The starting design is an 87-residue minibinder that rests its third and fourth helices against a glutaredoxin family protein from a Candidatus Bathyarchaeota archaeon.

Target sequence: METVIVDGTNTKNKVFLYTLSTCGWCKKLRELLSENSVRYEYMELDKATREDQLEAVEELKARKLPVAFPITVINDETVIQGFKKDELVGALGL

Starting design: GISAKEMVEKLKKFLEDYLSEDEAKQAFKKMDKVYDEFKKKGEDDIKYLKLQLIMTLSGFFSNAKLFDMKKAEKLMKSINEFLDKIV

Backbone model:
Amino acid sequence: METVIVDGTNTKNKVFLYTLSTCGWCKKLRELLSENSVRYEYMELDKATREDQLEAVEELKARKLPVAFPITVINDETVIQGFKKDELVGALGL
Amino acid sequence: GISAKEMVEKLKKFLEDYLSEDEAKQAFKKMDKVYDEFKKKGEDDIKYLKLQLIMTLSGFFSNAKLFDMKKAEKLMKSINEFLDKIV
């Protein structure tokens, strides 16, 4: 699975993002994380291989989530769908 | 099952109830591009086309200038539910 790691000094949480390269709110989410020095990993699903796209969809389906972006997965447990700034700040302790 | 063409047409008809004429024109143009590429490449996996359409629409609606985020989220949830019923 092809992903990008954005380094940061804040490694308190494991942060993974499902994004699209065309998604304005995904850009705002990434800006929020970087402004707070959060280390995170992300995937641009529209740029991924067919196999990785279908695998990601199966993961979202297993979590009972609609396919809609961005999606933030925190510590493999907590999922926040959409750019919900107050929720993200709270969940990440920012 | 449903054909790729039928899925695209049913989704367009579904969206007409939620989009202005101008919004629908823009969205349908992007959807037609996705469908044309699907056909050109000889693809036959309708679940793959479904995903391409969903990603294209999610990207389109995610631009704050055109859509309120809450409206876009509700619409994307409805699109997912609609397509799950027919594909």
């Amino acid at each position: 699975m092809e992903t990008v790691i954005v380094d940061g000094t804040n490694t308190k949480n494991k942060v993974f993002l499902y994004t699209l390269s065309t998604c304005g709110w995904c850009k705002k989410l990434r800006e929020l994380l970087s402004e707070n020095s959060v280390r995170y990993e992300y995937m641009e699903l529209d740029k991924a291989t067919r196999e990785d796209q279908l695998e990601a969809v199966e993961e979202l389906k297993a979590r009972k989530l609609p396919v809609a972006f961005p999606i933030t997965v925190i510590n493999d447990e907590t999922v926040i769908q959409g750019f919900k700034k107050d929720e993200l700040v709270g969940a990440l302790g920012l | 099952g449903i054909s790729a063409k039928e899925m695209v047409e049913k989704l367009k008809k579904f969206l007409e109830d939620y989009l202005s004429e101008d919004e629908a024109k823009q969205a349908f143009k992007k959807m037609d591009k996705v469908y044309d590429e699907f056909k050109k490449k000889g693809e036959d996996d309708i679940k793959y086309l479904k995903l391409q359409l969903i990603m294209t629409l999610s990207g389109f609606f995610s631009n704050a200038k055109l859509f309120d985020m809450k409206k876009a989220e509700k619409l994307m949830k409805s699109i997912n539910e609609f397509l799950d019923k027919i594909v």

Binder helix 3 runs from the target's helical Arg50 and Gln53, past Leu20 and Phe69, to Cys23, Gly24 and Trp25. Helix 4 also meets the target's Trp25, along with its loop residues Pro66 to Ala68 and Phe83. However plausible they seem, all structures and binding effects here are computed, not measured. Each design modifies the best so far, called the incumbent.

## Design 1: S62H

The S62H variant is predicted to bind more weakly than the incumbent. The binder's Ser62 nestles against target Cys23 and Trp25 and hydrogen-bonds to the Gly24 backbone. Histidine keeps Trp25 but bonds to the target's Phe69 backbone instead, suggesting that its ring cannot fit where serine does. Serine stays.

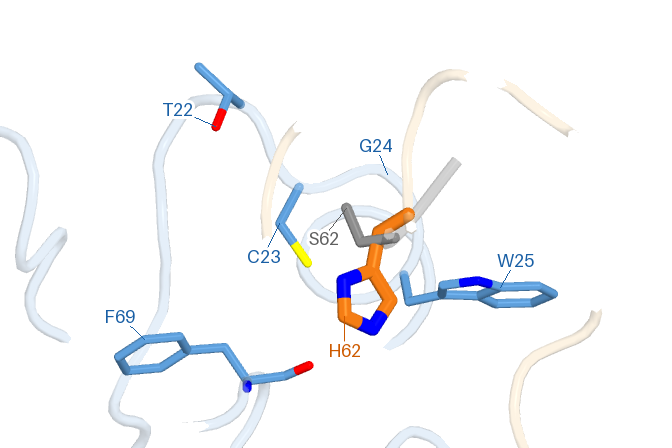
S62H, with the old side chain gray, the new one orange, and target residues including Gly24, Trp25 and Phe69 blue. Only one of the repeated predictions is pictured each time, with dashes for its possible hydrogen bonds; the text counts only contacts that most of the models share.

## Design 2: Q52R

Here Q52R keeps predicted binding steady. The binder's Gln52 hydrogen-bonds to target Gln53, whereas arginine finds no lasting partner. Binder Tyr48 takes up a bond to Gln53, perhaps compensating. The incumbent stands.

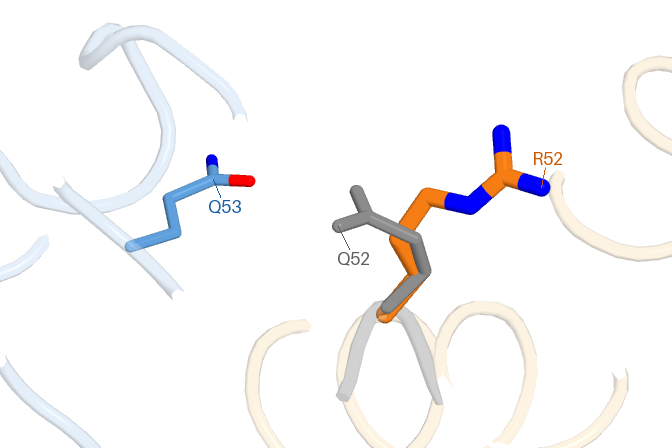
Q52R beside target Gln53.

## Design 3: D45Q

If the binder undergoes D45Q, the complex is expected to form about as readily. This loop residue trades a salt bridge with target Arg50 for a hydrogen bond while still lying against it, so its charge appears dispensable. Aspartate is retained.

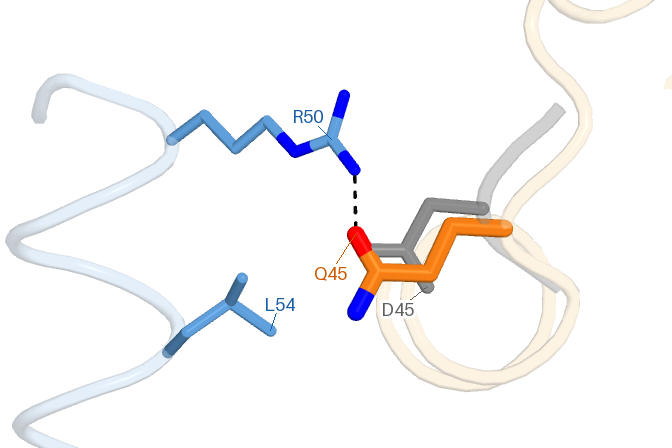
D45Q with target Arg50 and Leu54.

## Design 4: S58N

Against the incumbent, the S58N variant is modelled as binding more tightly. Serine, on helix 3, hydrogen-bonds to the backbone of target Phe69. Asparagine preserves that bond and also settles against target Leu20 and Phe69, probably filling spare room without sacrificing a polar partner. This design becomes the incumbent.

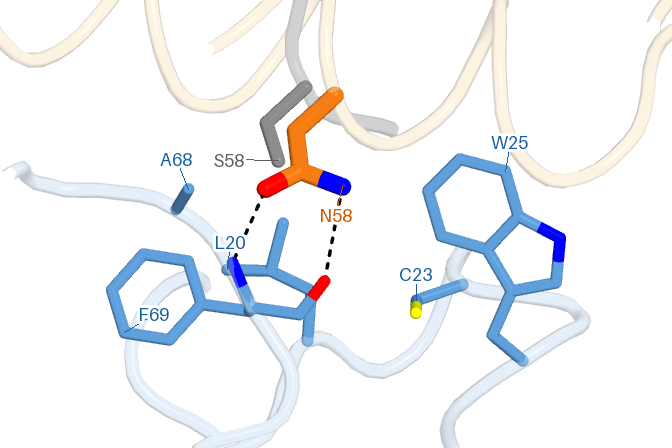
S58N amid target Leu20, Trp25 and Phe69.

## Design 5: M55I and N58M

Together, M55I and N58M lower predicted binding. Isoleucine at 55 keeps methionine's contacts with target Leu20, Leu45 and Asp46. Methionine at 58 reaches further, to target Trp25 and Ala68, but loses the bond to the Phe69 backbone. That loss or isoleucine's branched shape could be responsible, and neither replacement is kept.

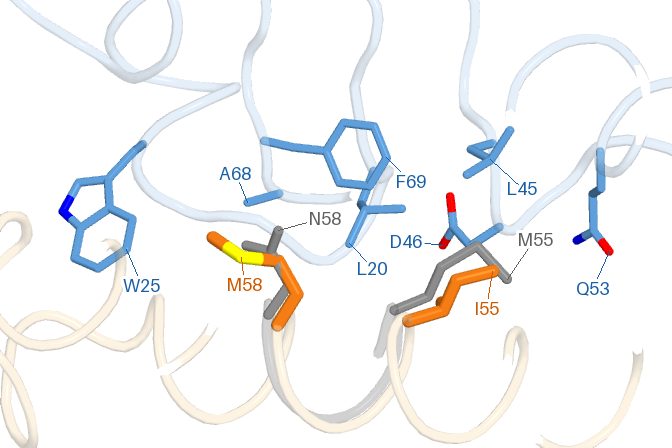
M55I and N58M with target Leu20, Leu45 and Phe69.

## Design 6: M55A and S62P

With M55A and S62P, the complex is expected to form far less readily. Alanine still touches target Leu20 but falls short of Leu45 and Asp46. Proline keeps target Trp25, loses Cys23 and the Gly24 bond, and may distort helix 3. Either change could be costly, and both are dropped.

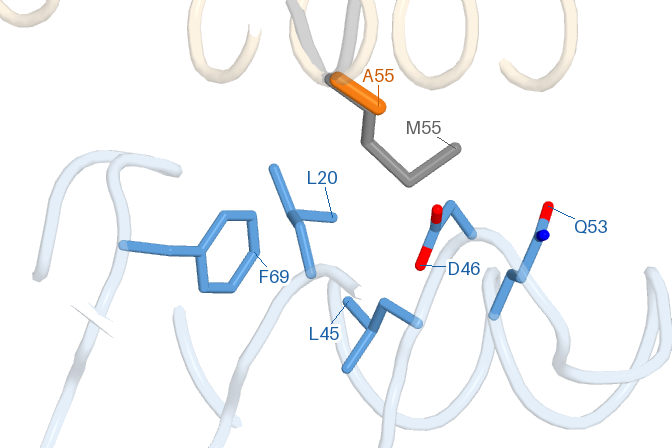
M55A facing target Leu20, Leu45 and Asp46.

## Design 7: S62N and E73F

The variant carrying S62N and E73F binds much more weakly than the incumbent in the prediction. Asparagine stays against target Cys23 and Trp25, bonding to Gly24 backbone to backbone. On helix 4, phenylalanine exchanges Glu73's salt bridge to target Lys84 for contact with Ala68 and Gln81. Crowding at 62 is plausible, but the contacts do not explain so large a loss. The pair is discarded.

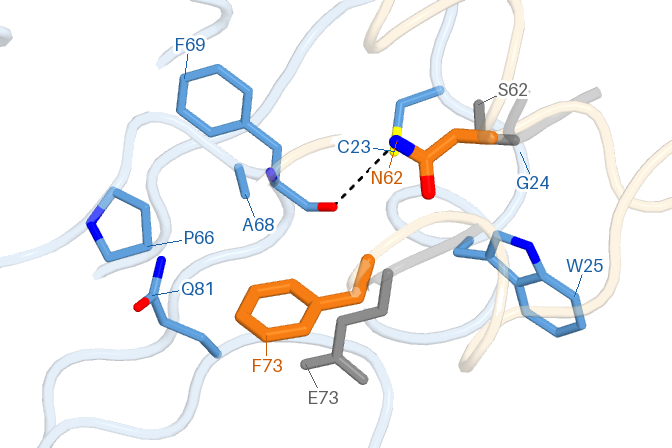
S62N and E73F with target Gly24, Trp25, Ala68 and Gln81.

## Design 8: F38Y and Y48W

Here F38Y and Y48W leave computed binding about level. Position 38, on binder helix 2, has no lasting target contact with either ring. Tryptophan at 48 leans on target Arg50 as tyrosine does and adds a hydrogen bond to Gln53, without evident benefit. The incumbent is unchanged.

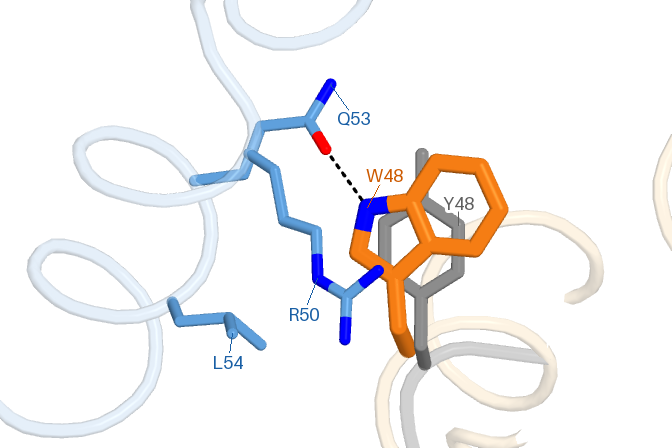
Y48W near target Arg50 and Gln53.

## Design 9: N63H

If the binder takes N63H, its complex is predicted to form as readily as before. Asn63, on helix 3, hydrogen-bonds to the target backbone at Thr22 and Gly24. Histidine holds only Thr22, which suggests that this link to Gly24 adds little. Asparagine remains.

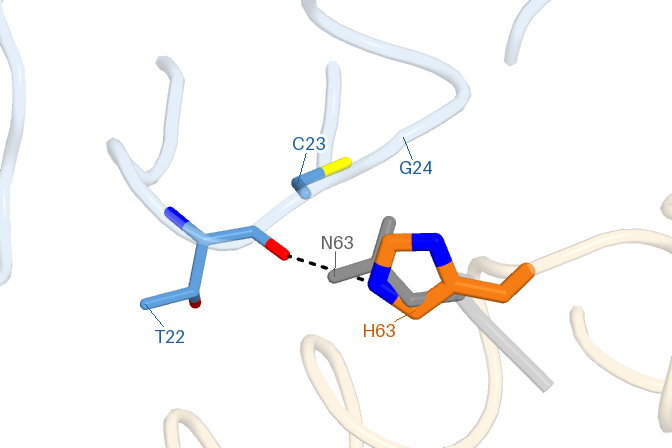
N63H beside target Thr22, Cys23 and Gly24.

## Design 10: N63S

The N63S variant and the incumbent are predicted to bind alike. Serine also keeps the bond to target Thr22 and gives up Gly24. Polar side chains of quite different sizes apparently serve here, though the replacement is not adopted.

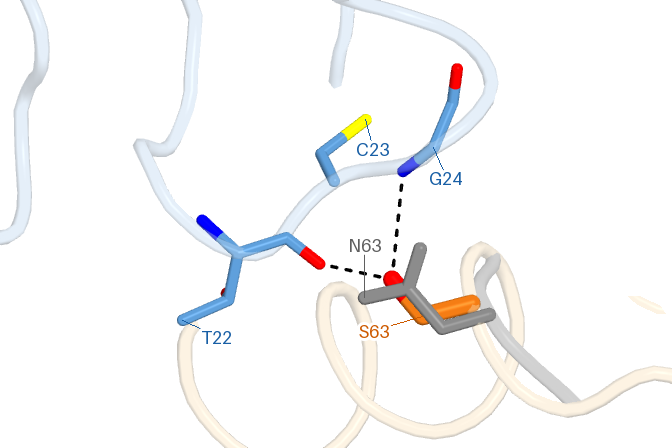
N63S beside target Thr22, Cys23 and Gly24.

## Design 11: Q52N and M69S

Q52N with M69S holds modelled binding steady. The shorter amide at 52 loses target Gln53. Serine at binder position 69 still touches target Trp25 and replaces packing against Phe83 with a bond to its backbone. The effects may be small or may cancel, and neither replacement goes forward.

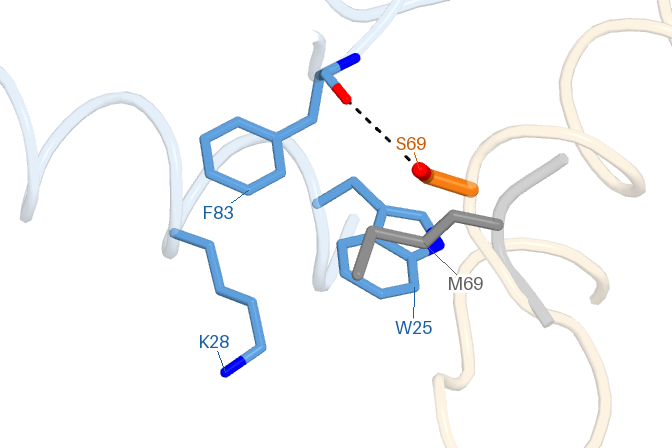
M69S with target Trp25 and Phe83.

## Design 12: M55Q and N80T

After M55Q and N80T, the complex is expected to form much less readily. Threonine reproduces binder Asn80's contacts with target Pro66 and Val67, backbone bond included, and binder Lys77 gains contact with Pro66. Glutamine at 55 loses target Leu45 while bonding to Gln53. A polar amide beside leucines is the likelier cause, although it is not tested alone. Both are rejected.

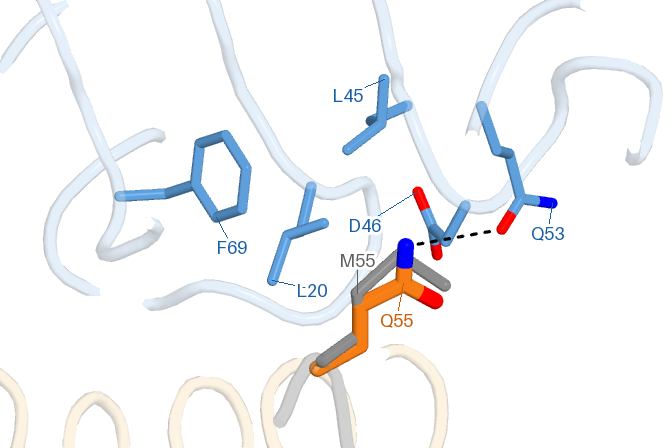
M55Q among target Leu20, Leu45 and Gln53.

## Design 13: M69F

Set beside the incumbent, the M69F variant has about the same predicted affinity. The ring keeps methionine's contacts with target Trp25 and Phe83 and extends to Gly82 and Lys84. The wider footprint brings no clear gain, so methionine stays.

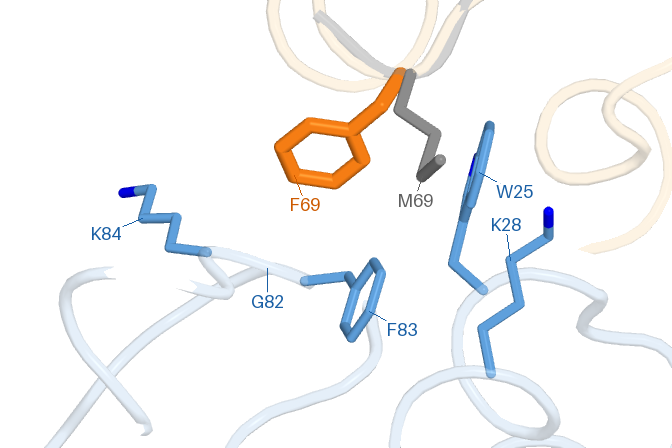
M69F with target Trp25, Gly82, Phe83 and Lys84.

## Design 14: S62Y

Here S62Y sharply lowers predicted binding. Tyrosine retains target Cys23 and Trp25 and adds Phe69 and Pro70, while binder Met76 gains target Ala68, but the Gly24 bond disappears. As with histidine, a ring probably prevents close approach to the target backbone. Serine is kept.

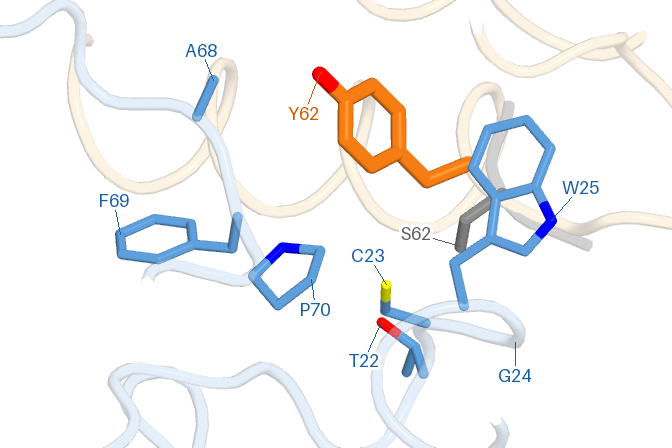
S62Y amid target Cys23, Gly24, Trp25, Phe69 and Pro70.

## Design 15: Y48R

If the binder undergoes Y48R, the complex is expected to form about as readily. Arginine still lies along target Arg50, despite their like charges, and bonds to Gln53. The binder's Glu43 loses its salt bridge to Arg50 and its Gln52 loses Gln53, while its Met76 gains target Ala68. Gains and losses may balance, and the incumbent stands.

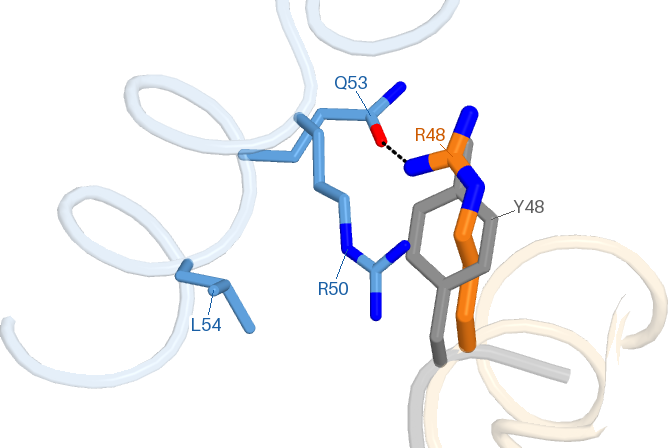
Y48R near target Arg50 and Gln53.

## Design 16: Y48W and E73M

The variant with Y48W and E73M is predicted to bind more tightly than the incumbent. Tryptophan keeps tyrosine's contact with target Arg50. Methionine gives up the salt bridge to target Lys84 and spreads across Trp25, Ala68, Gln81 and Gly82; binder Met69 and Met76 gain target Gly82 and Ala68, respectively. Since Y48W makes little difference alongside F38Y, the flexible, nonpolar methionine is the likelier source of improvement, though it is never tried alone. Both replacements enter the incumbent.

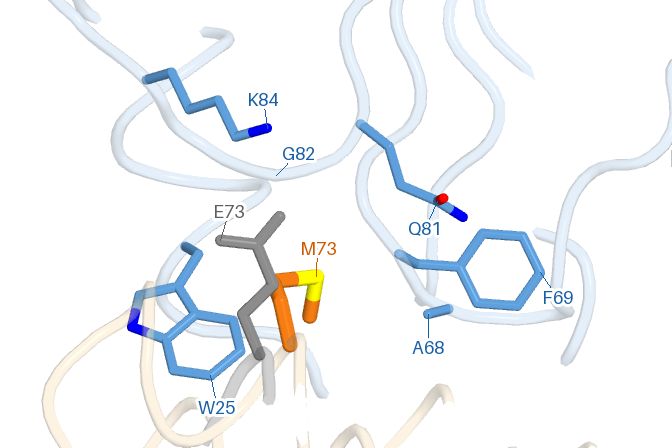
E73M with target Trp25, Ala68, Gln81, Gly82 and Lys84.

## Design 17: S62G and K77F

Here S62G and K77F keep computed binding steady. Lacking serine's side chain, glycine bonds through its backbone to those of target Gly24 and Trp25. Phenylalanine extends lysine's contact with target Pro66 to Ala68 and Gln81. Target Trp25 gains binder Ala64 but loses Ala72 and Met73, and binder Met76 leaves target Ala68. The rearrangement yields no net advantage, and neither replacement is kept.

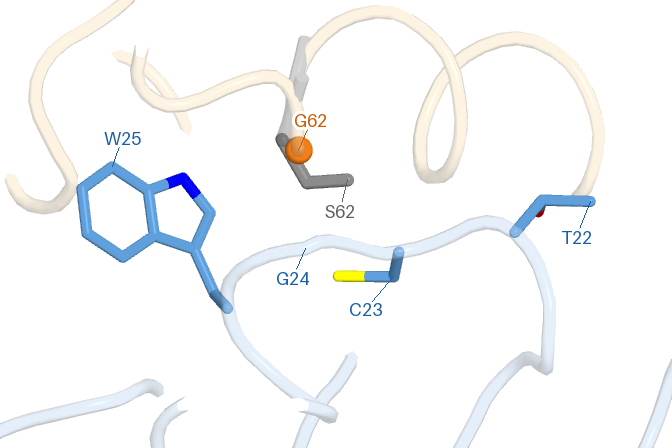
S62G beside target Cys23, Gly24 and Trp25.

## The resulting interface

The best design overall is design 16, which carries Y48W, S58N and E73M. It is predicted to bind better than the starting design, with a confidently modelled interface.

Final design: GISAKEMVEKLKKFLEDYLSEDEAKQAFKKMDKVYDEFKKKGEDDIKWLKLQLIMTLNGFFSNAKLFDMKKAMKLMKSINEFLDKIV

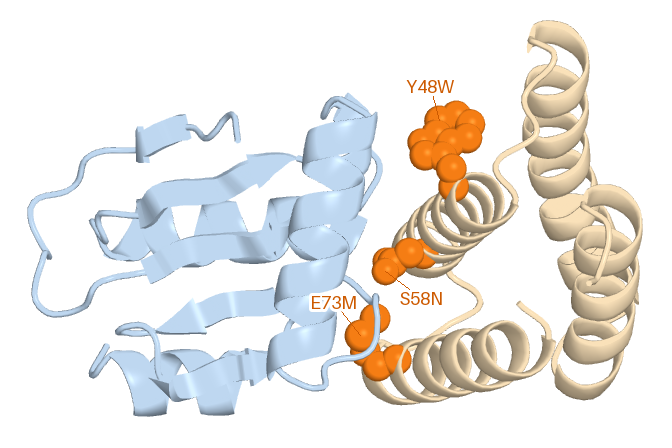
The whole final complex, with the target pale blue, the binder pale orange, and the side chains changed by Y48W, S58N and E73M as orange spheres.

The predictions favor a binder that combines nonpolar packing with hydrogen bonds to the target's backbone. On helix 3, that means methionine at 55 against target Leu20 and Leu45, asparagine at 58 to both touch and bond target Phe69, and a very small residue at 62 beside target Gly24. On helix 4, methionine at 73 appears to suit the surface between target Trp25 and Gln81, while binder Asn80 bonds to the backbone of target Val67.

Binder positions 45, 48, 52, 63 and 69 tolerate the alternatives tried, and extra contacts there need not improve predicted binding. The clearest thing to avoid is a bulky ring at 62. Shortened, branched or polar residues at 55, methionine at 58, proline or asparagine at 62, phenylalanine at 73 and threonine at 80 also appear in designs predicted to be weaker, but only in pairs, so their individual costs remain uncertain.